A tyrosine on a beta strand, accompanied by two tryptophans, gives this binding site its aromatic character. It belongs to our target, an extracellular repeat of the HAF family from Kibdelosporangium aridum. Every structure and binding effect discussed here is computed, and none is measured.

Target sequence: MITGTVQQGSVSYAVRWERNGSITKLDALPGGQSAEGTEINDTGMIVGWSLDAGGESRPVRWAADGSVTDLGVLRGHVWGYAEAVSNNGMAVGRSIGTNVRGVRWSR

Starting nanobody, numbered sequentially rather than by an antibody scheme: QVQLVESGGGSVQAGGSLRLSCAASGNASRIKLMGWFRQGPGKEREGVASIILGDGKTYYTDSVKGRFTISQDNAKNTIYLQMNSLKPEDTAMYFCAGHFVPFKGGIYPPLFAYWGRGTQVTVSS

That tyrosine is the target's Tyr81, and its companions are Trp49 and Trp79. The nanobody meets them with its CDR3 loop: His99 lies against Tyr81, Val101 and Pro102 against Trp49, and Phe103 and Leu111 against Trp79. From CDR1, Lys32 forms a salt bridge with the target's Glu36. Each mutant is built on the current lead, the best design so far, and compared with it.

What happens with K32R in CDR1 and F100Y in CDR3?

Prediction: The effect is positive. Arg32 keeps the salt bridge that lysine made with the target's Glu36. The binder's Phe100 only grazed Trp49, whereas Tyr100 rests against the target's Tyr81. Closer aromatic packing is a plausible reason for the gain, though either mutation could contribute. Both are carried forward.

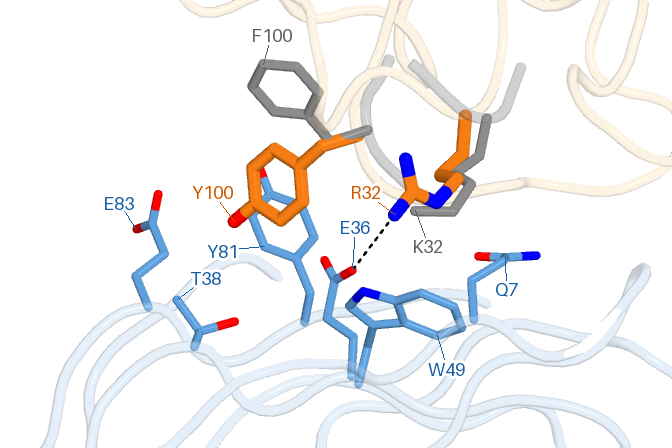
F100Y and K32R near target Glu36, Trp49 and Tyr81, with old side chains gray, new ones orange and target residues blue. Each close-up shows one of several predicted models, with close polar atoms joined by dashes; the text counts only contacts that most of the models share.

How does CDR3 respond to P102I and K104Y?

Prediction: This pair has a positive effect. Ile102 keeps proline's contact with the target's Trp49 and adds a backbone hydrogen bond to the target's Ser57, perhaps because isoleucine has the backbone NH that proline lacks. Lys104 lay against target Gly55, while Tyr104 meets Leu51, a hydrophobic partner suited to its ring. This mutant becomes the current lead.

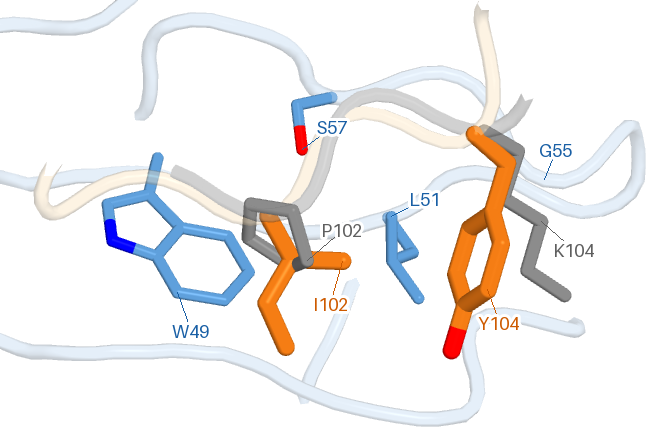
P102I and K104Y with target Trp49, Leu51, Gly55 and Ser57.

What if Y100L and F103M put nonaromatic side chains in CDR3?

Prediction: The effect is strongly negative, and the mutant has no reliable bound structure. In the current lead, Tyr100 contacts the target's Tyr81, and Phe103 fits among target Ser57, Trp79, Tyr81 and Ile96. Leucine and methionine are hydrophobic too, so the loss suggests that shape matters at one or both positions.

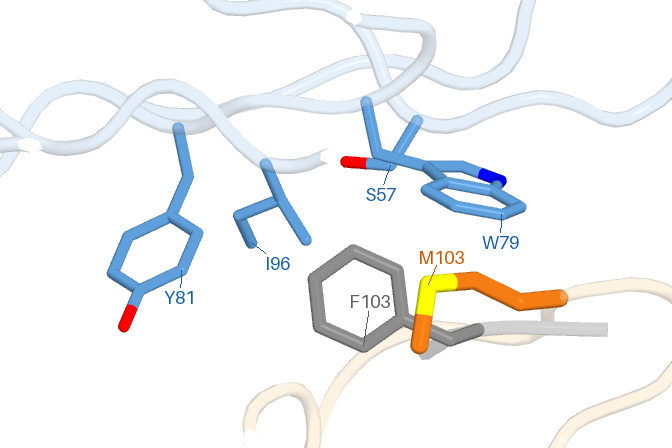
F103M with target Ser57, Trp79, Tyr81 and Ile96.

What comes of the neighboring CDR3 mutations V101P and I102F?

Prediction: A large negative effect follows, with no convincing placement on the target. Val101 normally touches the target's Trp49 and Tyr81, while Ile102 lies on Trp49 and hydrogen bonds to target Ser57. Proline may bend this stretch of backbone unfavorably, or phenylalanine may crowd it.

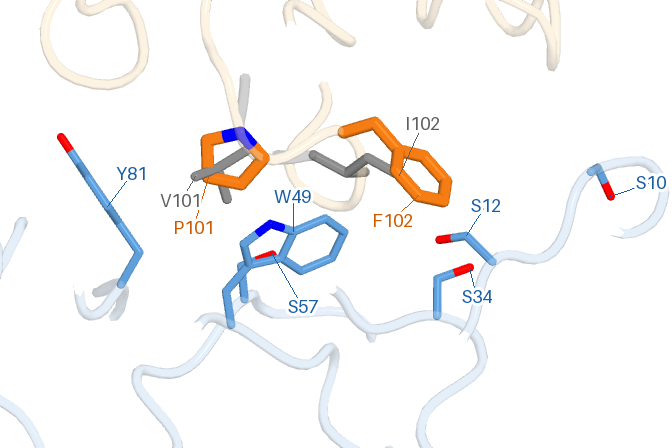
I102F and V101P laid onto the earlier design's pose, near target Trp49, Ser57 and Tyr81.

Suppose R32K in CDR1 joins Y100R, I102Q and F103M in CDR3?

Prediction: Together they have a strongly negative effect, leaving the binding mode uncertain. Arg32 only brushes the target's Gln7 and Glu36 in the current lead, but the other three residues pack against its aromatic patch. Charged arginine and polar glutamine are costly to bury, which may matter, as may the loss of the Phe103 ring.

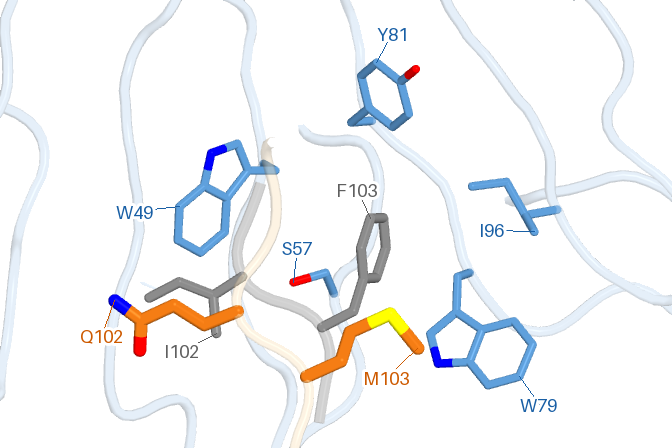
F103M and I102Q laid onto the earlier design's pose, with target Trp49, Ser57, Trp79 and Tyr81.

How do R30N, D55W, F103W and L111F, spread across all three CDRs, play out?

Prediction: The effect is large and negative, and no dependable complex emerges. In the current lead, Arg30 forms a salt bridge with the target's Glu36, Asp55 touches its Ser10, and Phe103 and Leu111 share its Trp79 and Ile96. Asparagine gives up the charge pairing, while the three larger side chains may not fit.

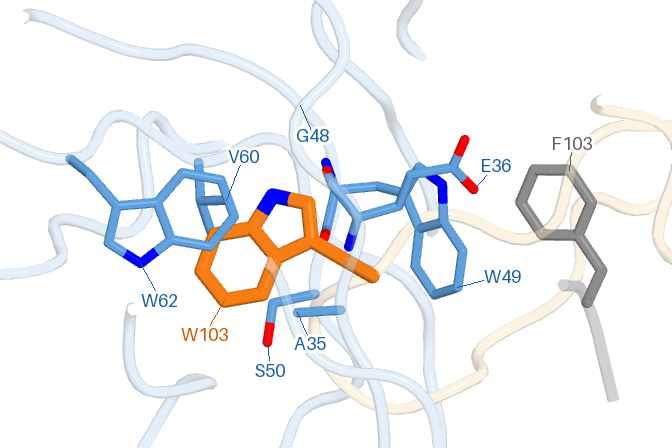
F103W laid onto the earlier design's pose, near target Glu36, Trp49 and Ser50.

What about R32K paired with Y100I?

Prediction: Here the effect is strongly negative, and the nanobody cannot be placed with confidence. Lysine preserves the charge of Arg32, whose contacts with the target's Gln7 and Glu36 are marginal. Suspicion therefore falls more on replacing the flat ring against target Tyr81 with a branched side chain, although the mutations are not separated.

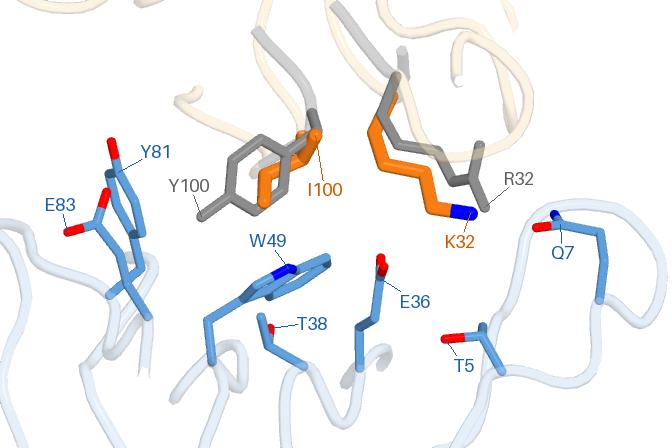
Y100I and R32K with target Gln7, Glu36, Trp49 and Tyr81.

Where do G54S and K57S in CDR2, with L111I and A113Y in CDR3, take the design?

Prediction: Their combined effect is positive. The binder's Ser54 reaches the target's Ser10, where glycine made no lasting contact, while binder position 57 has no stable partner before or after. Ile111 keeps leucine's packing on target Trp79 and Ile96, and Tyr113 lightly touches Tyr81 and Glu83, which alanine did not.

Elsewhere, Ile102 gains contact with the target's Leu51, and Tyr108 shifts onto Thr98, giving up its contacts with Trp79 and Gly97. Broader coverage may explain the gain, but no one mutation can claim it. All four enter the current lead.

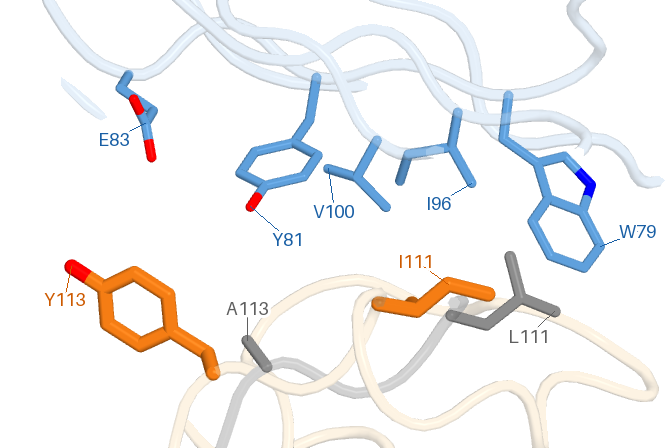
L111I and A113Y with target Trp79, Tyr81, Glu83 and Ile96.

What do P110R and Y113M do to the far end of CDR3?

Prediction: They have a large negative effect, with no trustworthy bound arrangement. Pro110 only skims the target's Val100, and Tyr113 its Tyr81 and Glu83. Such light contacts do not explain so large a loss.

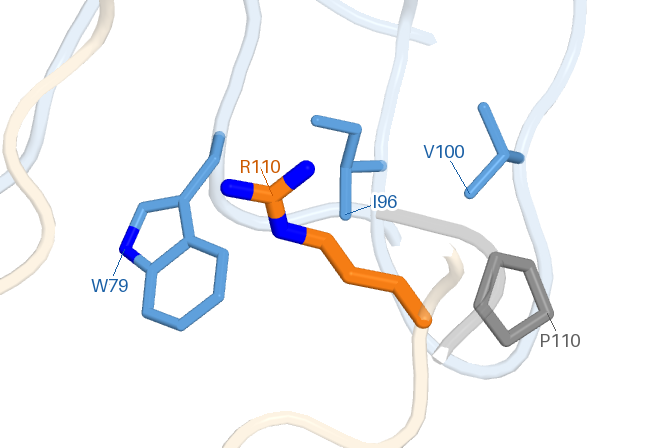
P110R laid onto the earlier design's pose, beside target Trp79, Ile96 and Val100.

How does the nanobody fare with S54Y and D55G in CDR2, plus G106E and I111V in CDR3?

Prediction: The overall effect is strongly negative. Tyr54 goes beyond serine's contact with the target's Ser10, packing on Gln7 and Gly9 and making a backbone hydrogen bond with Ser10. Glu106 presses on target Trp79, which glycine hardly reached.

However, binder position 55 loses its faint contact with Ser10, and the shorter Val111 leaves Trp79, only grazing the target's Ile96 and Val100. The binder's Arg32 also loses the salt bridge it makes with Glu36 in the current lead. These losses appear to outweigh the new contacts.

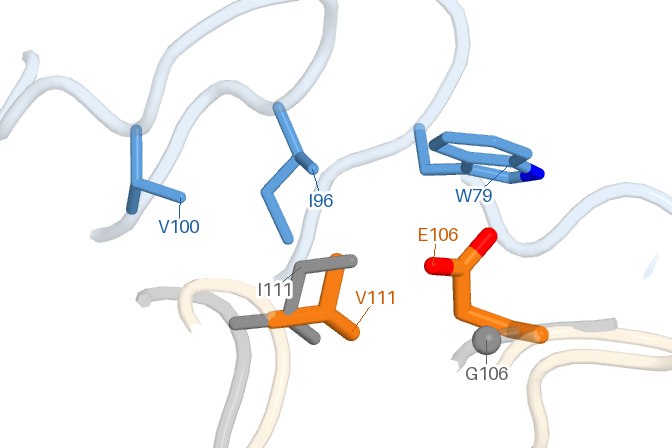
I111V and G106E with target Trp79, Ile96 and Val100.

What follows from combining R32K, Y100P, F103L and I111V?

Prediction: The effect is heavily negative, and the complex is left undefined. Arg32 pairs with the target's Glu36, Tyr100 rests on Tyr81, and Phe103 and Ile111 cover Trp79 and Ile96. Every replacement is smaller, so the mutant probably fills the site less well.

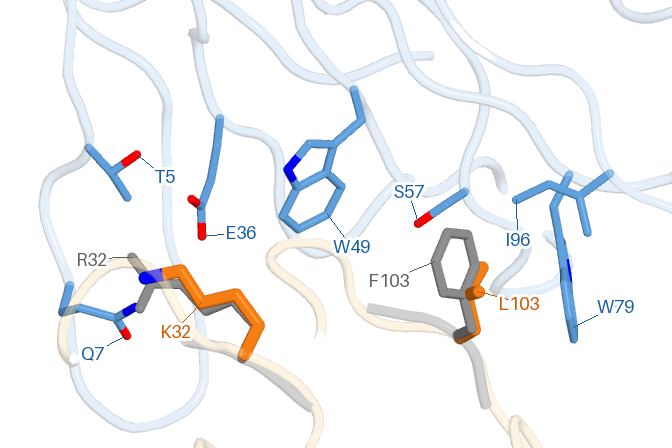
F103L and R32K laid onto the earlier design's pose, with target Glu36, Ser57, Trp79 and Ile96.

And if S54M in CDR2 accompanies F103R in CDR3?

Prediction: A strongly negative effect results, without a credible binding mode. Methionine replaces the small serine beside the target's Ser10. Arginine brings a charge where Phe103 meets the largely nonpolar Trp79, Tyr81 and Ile96, which seems the likelier difficulty.

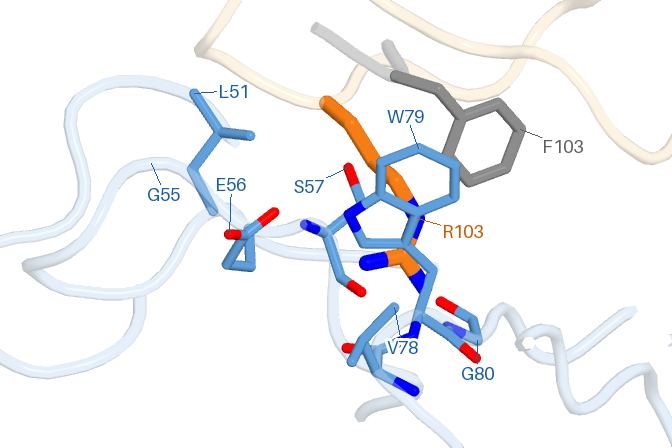
F103R laid onto the earlier design's pose, near target Leu51, Ser57 and Trp79.

What is the effect of G106T and P110N in CDR3?

Prediction: It is essentially neutral. Thr106 packs against the target's Trp79, which glycine only brushed, and Asn110 extends proline's light touch on target Val100 to Thr98 and Asn99. Meanwhile the binder's Tyr108 loses its packing and hydrogen bond with Thr98. The gains and losses may cancel, and the current lead stays.

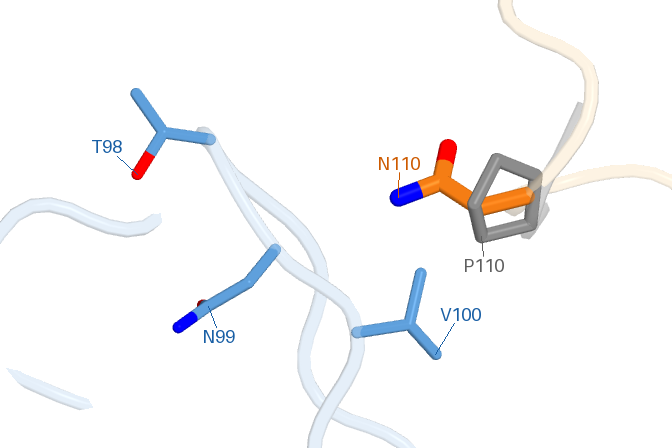
P110N with target Thr98, Asn99 and Val100.

What happens when R32K and Y100P are the only mutations?

Prediction: Their effect is strongly negative, and no bound structure can be trusted. Lysine could in principle keep Arg32's salt bridge with the target's Glu36. Proline, however, removes the aromatic ring that meets target Tyr81 and constrains the backbone. The loss evidently does not require changes at binder positions 103 and 111.

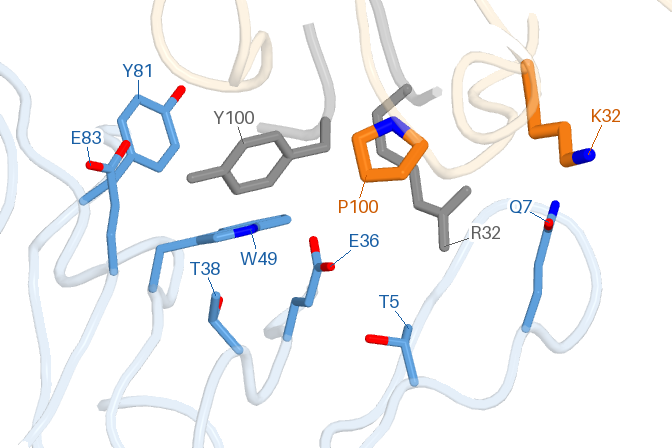
Y100P and R32K with target Glu36, Thr38, Trp49 and Tyr81.

How do V101M and F103L, both hydrophobic exchanges in CDR3, turn out?

Prediction: The effect is negative by a wide margin, with no settled placement. Compact Val101 touches the target's Trp49 and Tyr81, and longer methionine may fit there poorly. Leucine also offers less surface than Phe103 to target Ser57, Trp79, Tyr81 and Ile96.

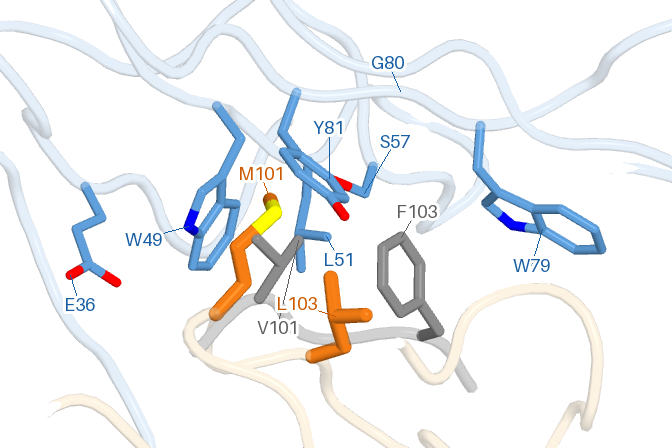
V101M and F103L with target Trp49, Ser57, Trp79 and Tyr81.

What if Y100F and Y113A return two CDR3 positions to their starting residues?

Prediction: This has a large negative effect, and the bound structure becomes uncertain. Tyr100 packs on the target's Tyr81, while Tyr113 grazes Tyr81 and Glu83. Phenylalanine keeps a ring at binder position 100, so the hydroxyl may matter, or the lost ring at 113 may. The starting design accommodated both residues, so the contacts offer only a partial explanation.

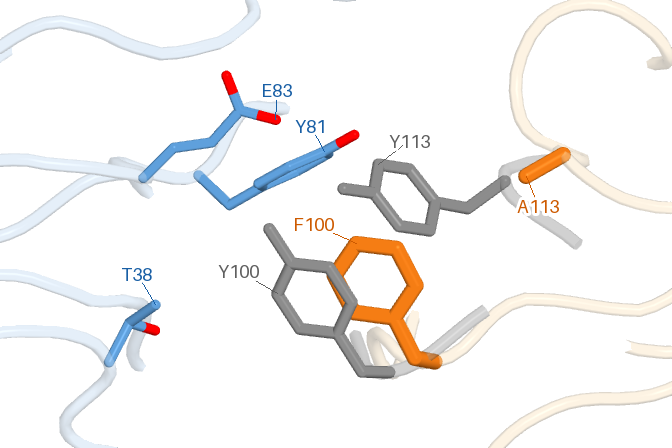
Y100F and Y113A with target Thr38, Tyr81 and Glu83.

What do I102Q and F103V bring to the middle of CDR3?

Prediction: They bring a strongly negative effect and no reliable complex. Glutamine could keep Ile102's backbone bond to the target's Ser57, but its polar tip is less suited to Trp49 and Leu51. Valine is probably too short to match Phe103's reach across target Trp79, Tyr81 and Ile96.

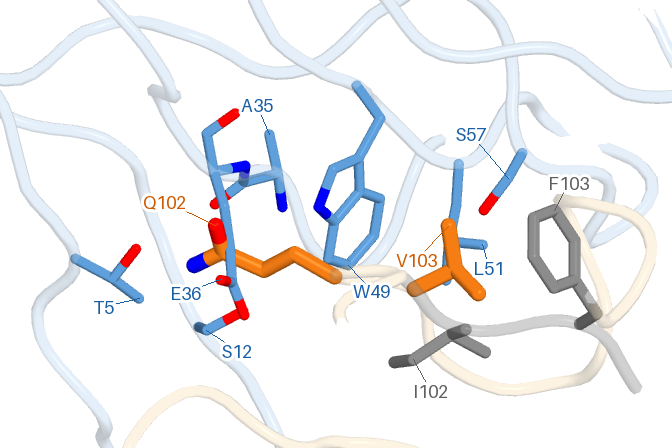
F103V and I102Q laid onto the earlier design's pose, near target Trp49, Leu51 and Ser57.

The best design overall carries K32R, G54S, K57S, F100Y, P102I, K104Y, L111I and A113Y. It is predicted to be far better than the starting nanobody, and its interface is modelled with confidence.

Its sequence is: QVQLVESGGGSVQAGGSLRLSCAASGNASRIRLMGWFRQGPGKEREGVASIILSDGSTYYTDSVKGRFTISQDNAKNTIYLQMNSLKPEDTAMYFCAGHYVIFYGGIYPPIFYYWGRGTQVTVSS

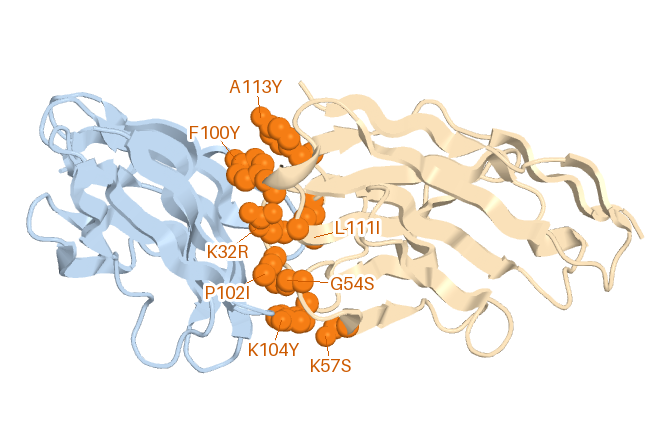
The whole final complex, with the target pale blue, the binder pale orange and side chains that differ from the start as orange spheres.

What, then, does this target want? The predictions favor a closely fitted CDR3 across its Trp49, Trp79 and Tyr81. On the binder, His99 hydrogen bonds to Tyr81, Tyr100 lays a ring against it, and compact Val101 touches both Tyr81 and Trp49. Hydrophobic Ile102 covers Trp49 and Leu51 while its backbone bonds to target Ser57. Phe103 spans Trp79, Tyr81 and Ile96, supported by isoleucine or leucine at 111. Around this core, the favored arrangement has Arg32 pairing with the target's Glu36, a small serine at 54 beside its Ser10, and Tyr108 bonding to the backbone of its Thr98.

The predictions argue against charged, polar or oversized replacements in the hydrophobic core, proline at binder positions 100 or 101, and shortening 111 to valine. Above all, they favor keeping Tyr100 and Phe103: every mutant that replaces either fares far worse, though always with other mutations present.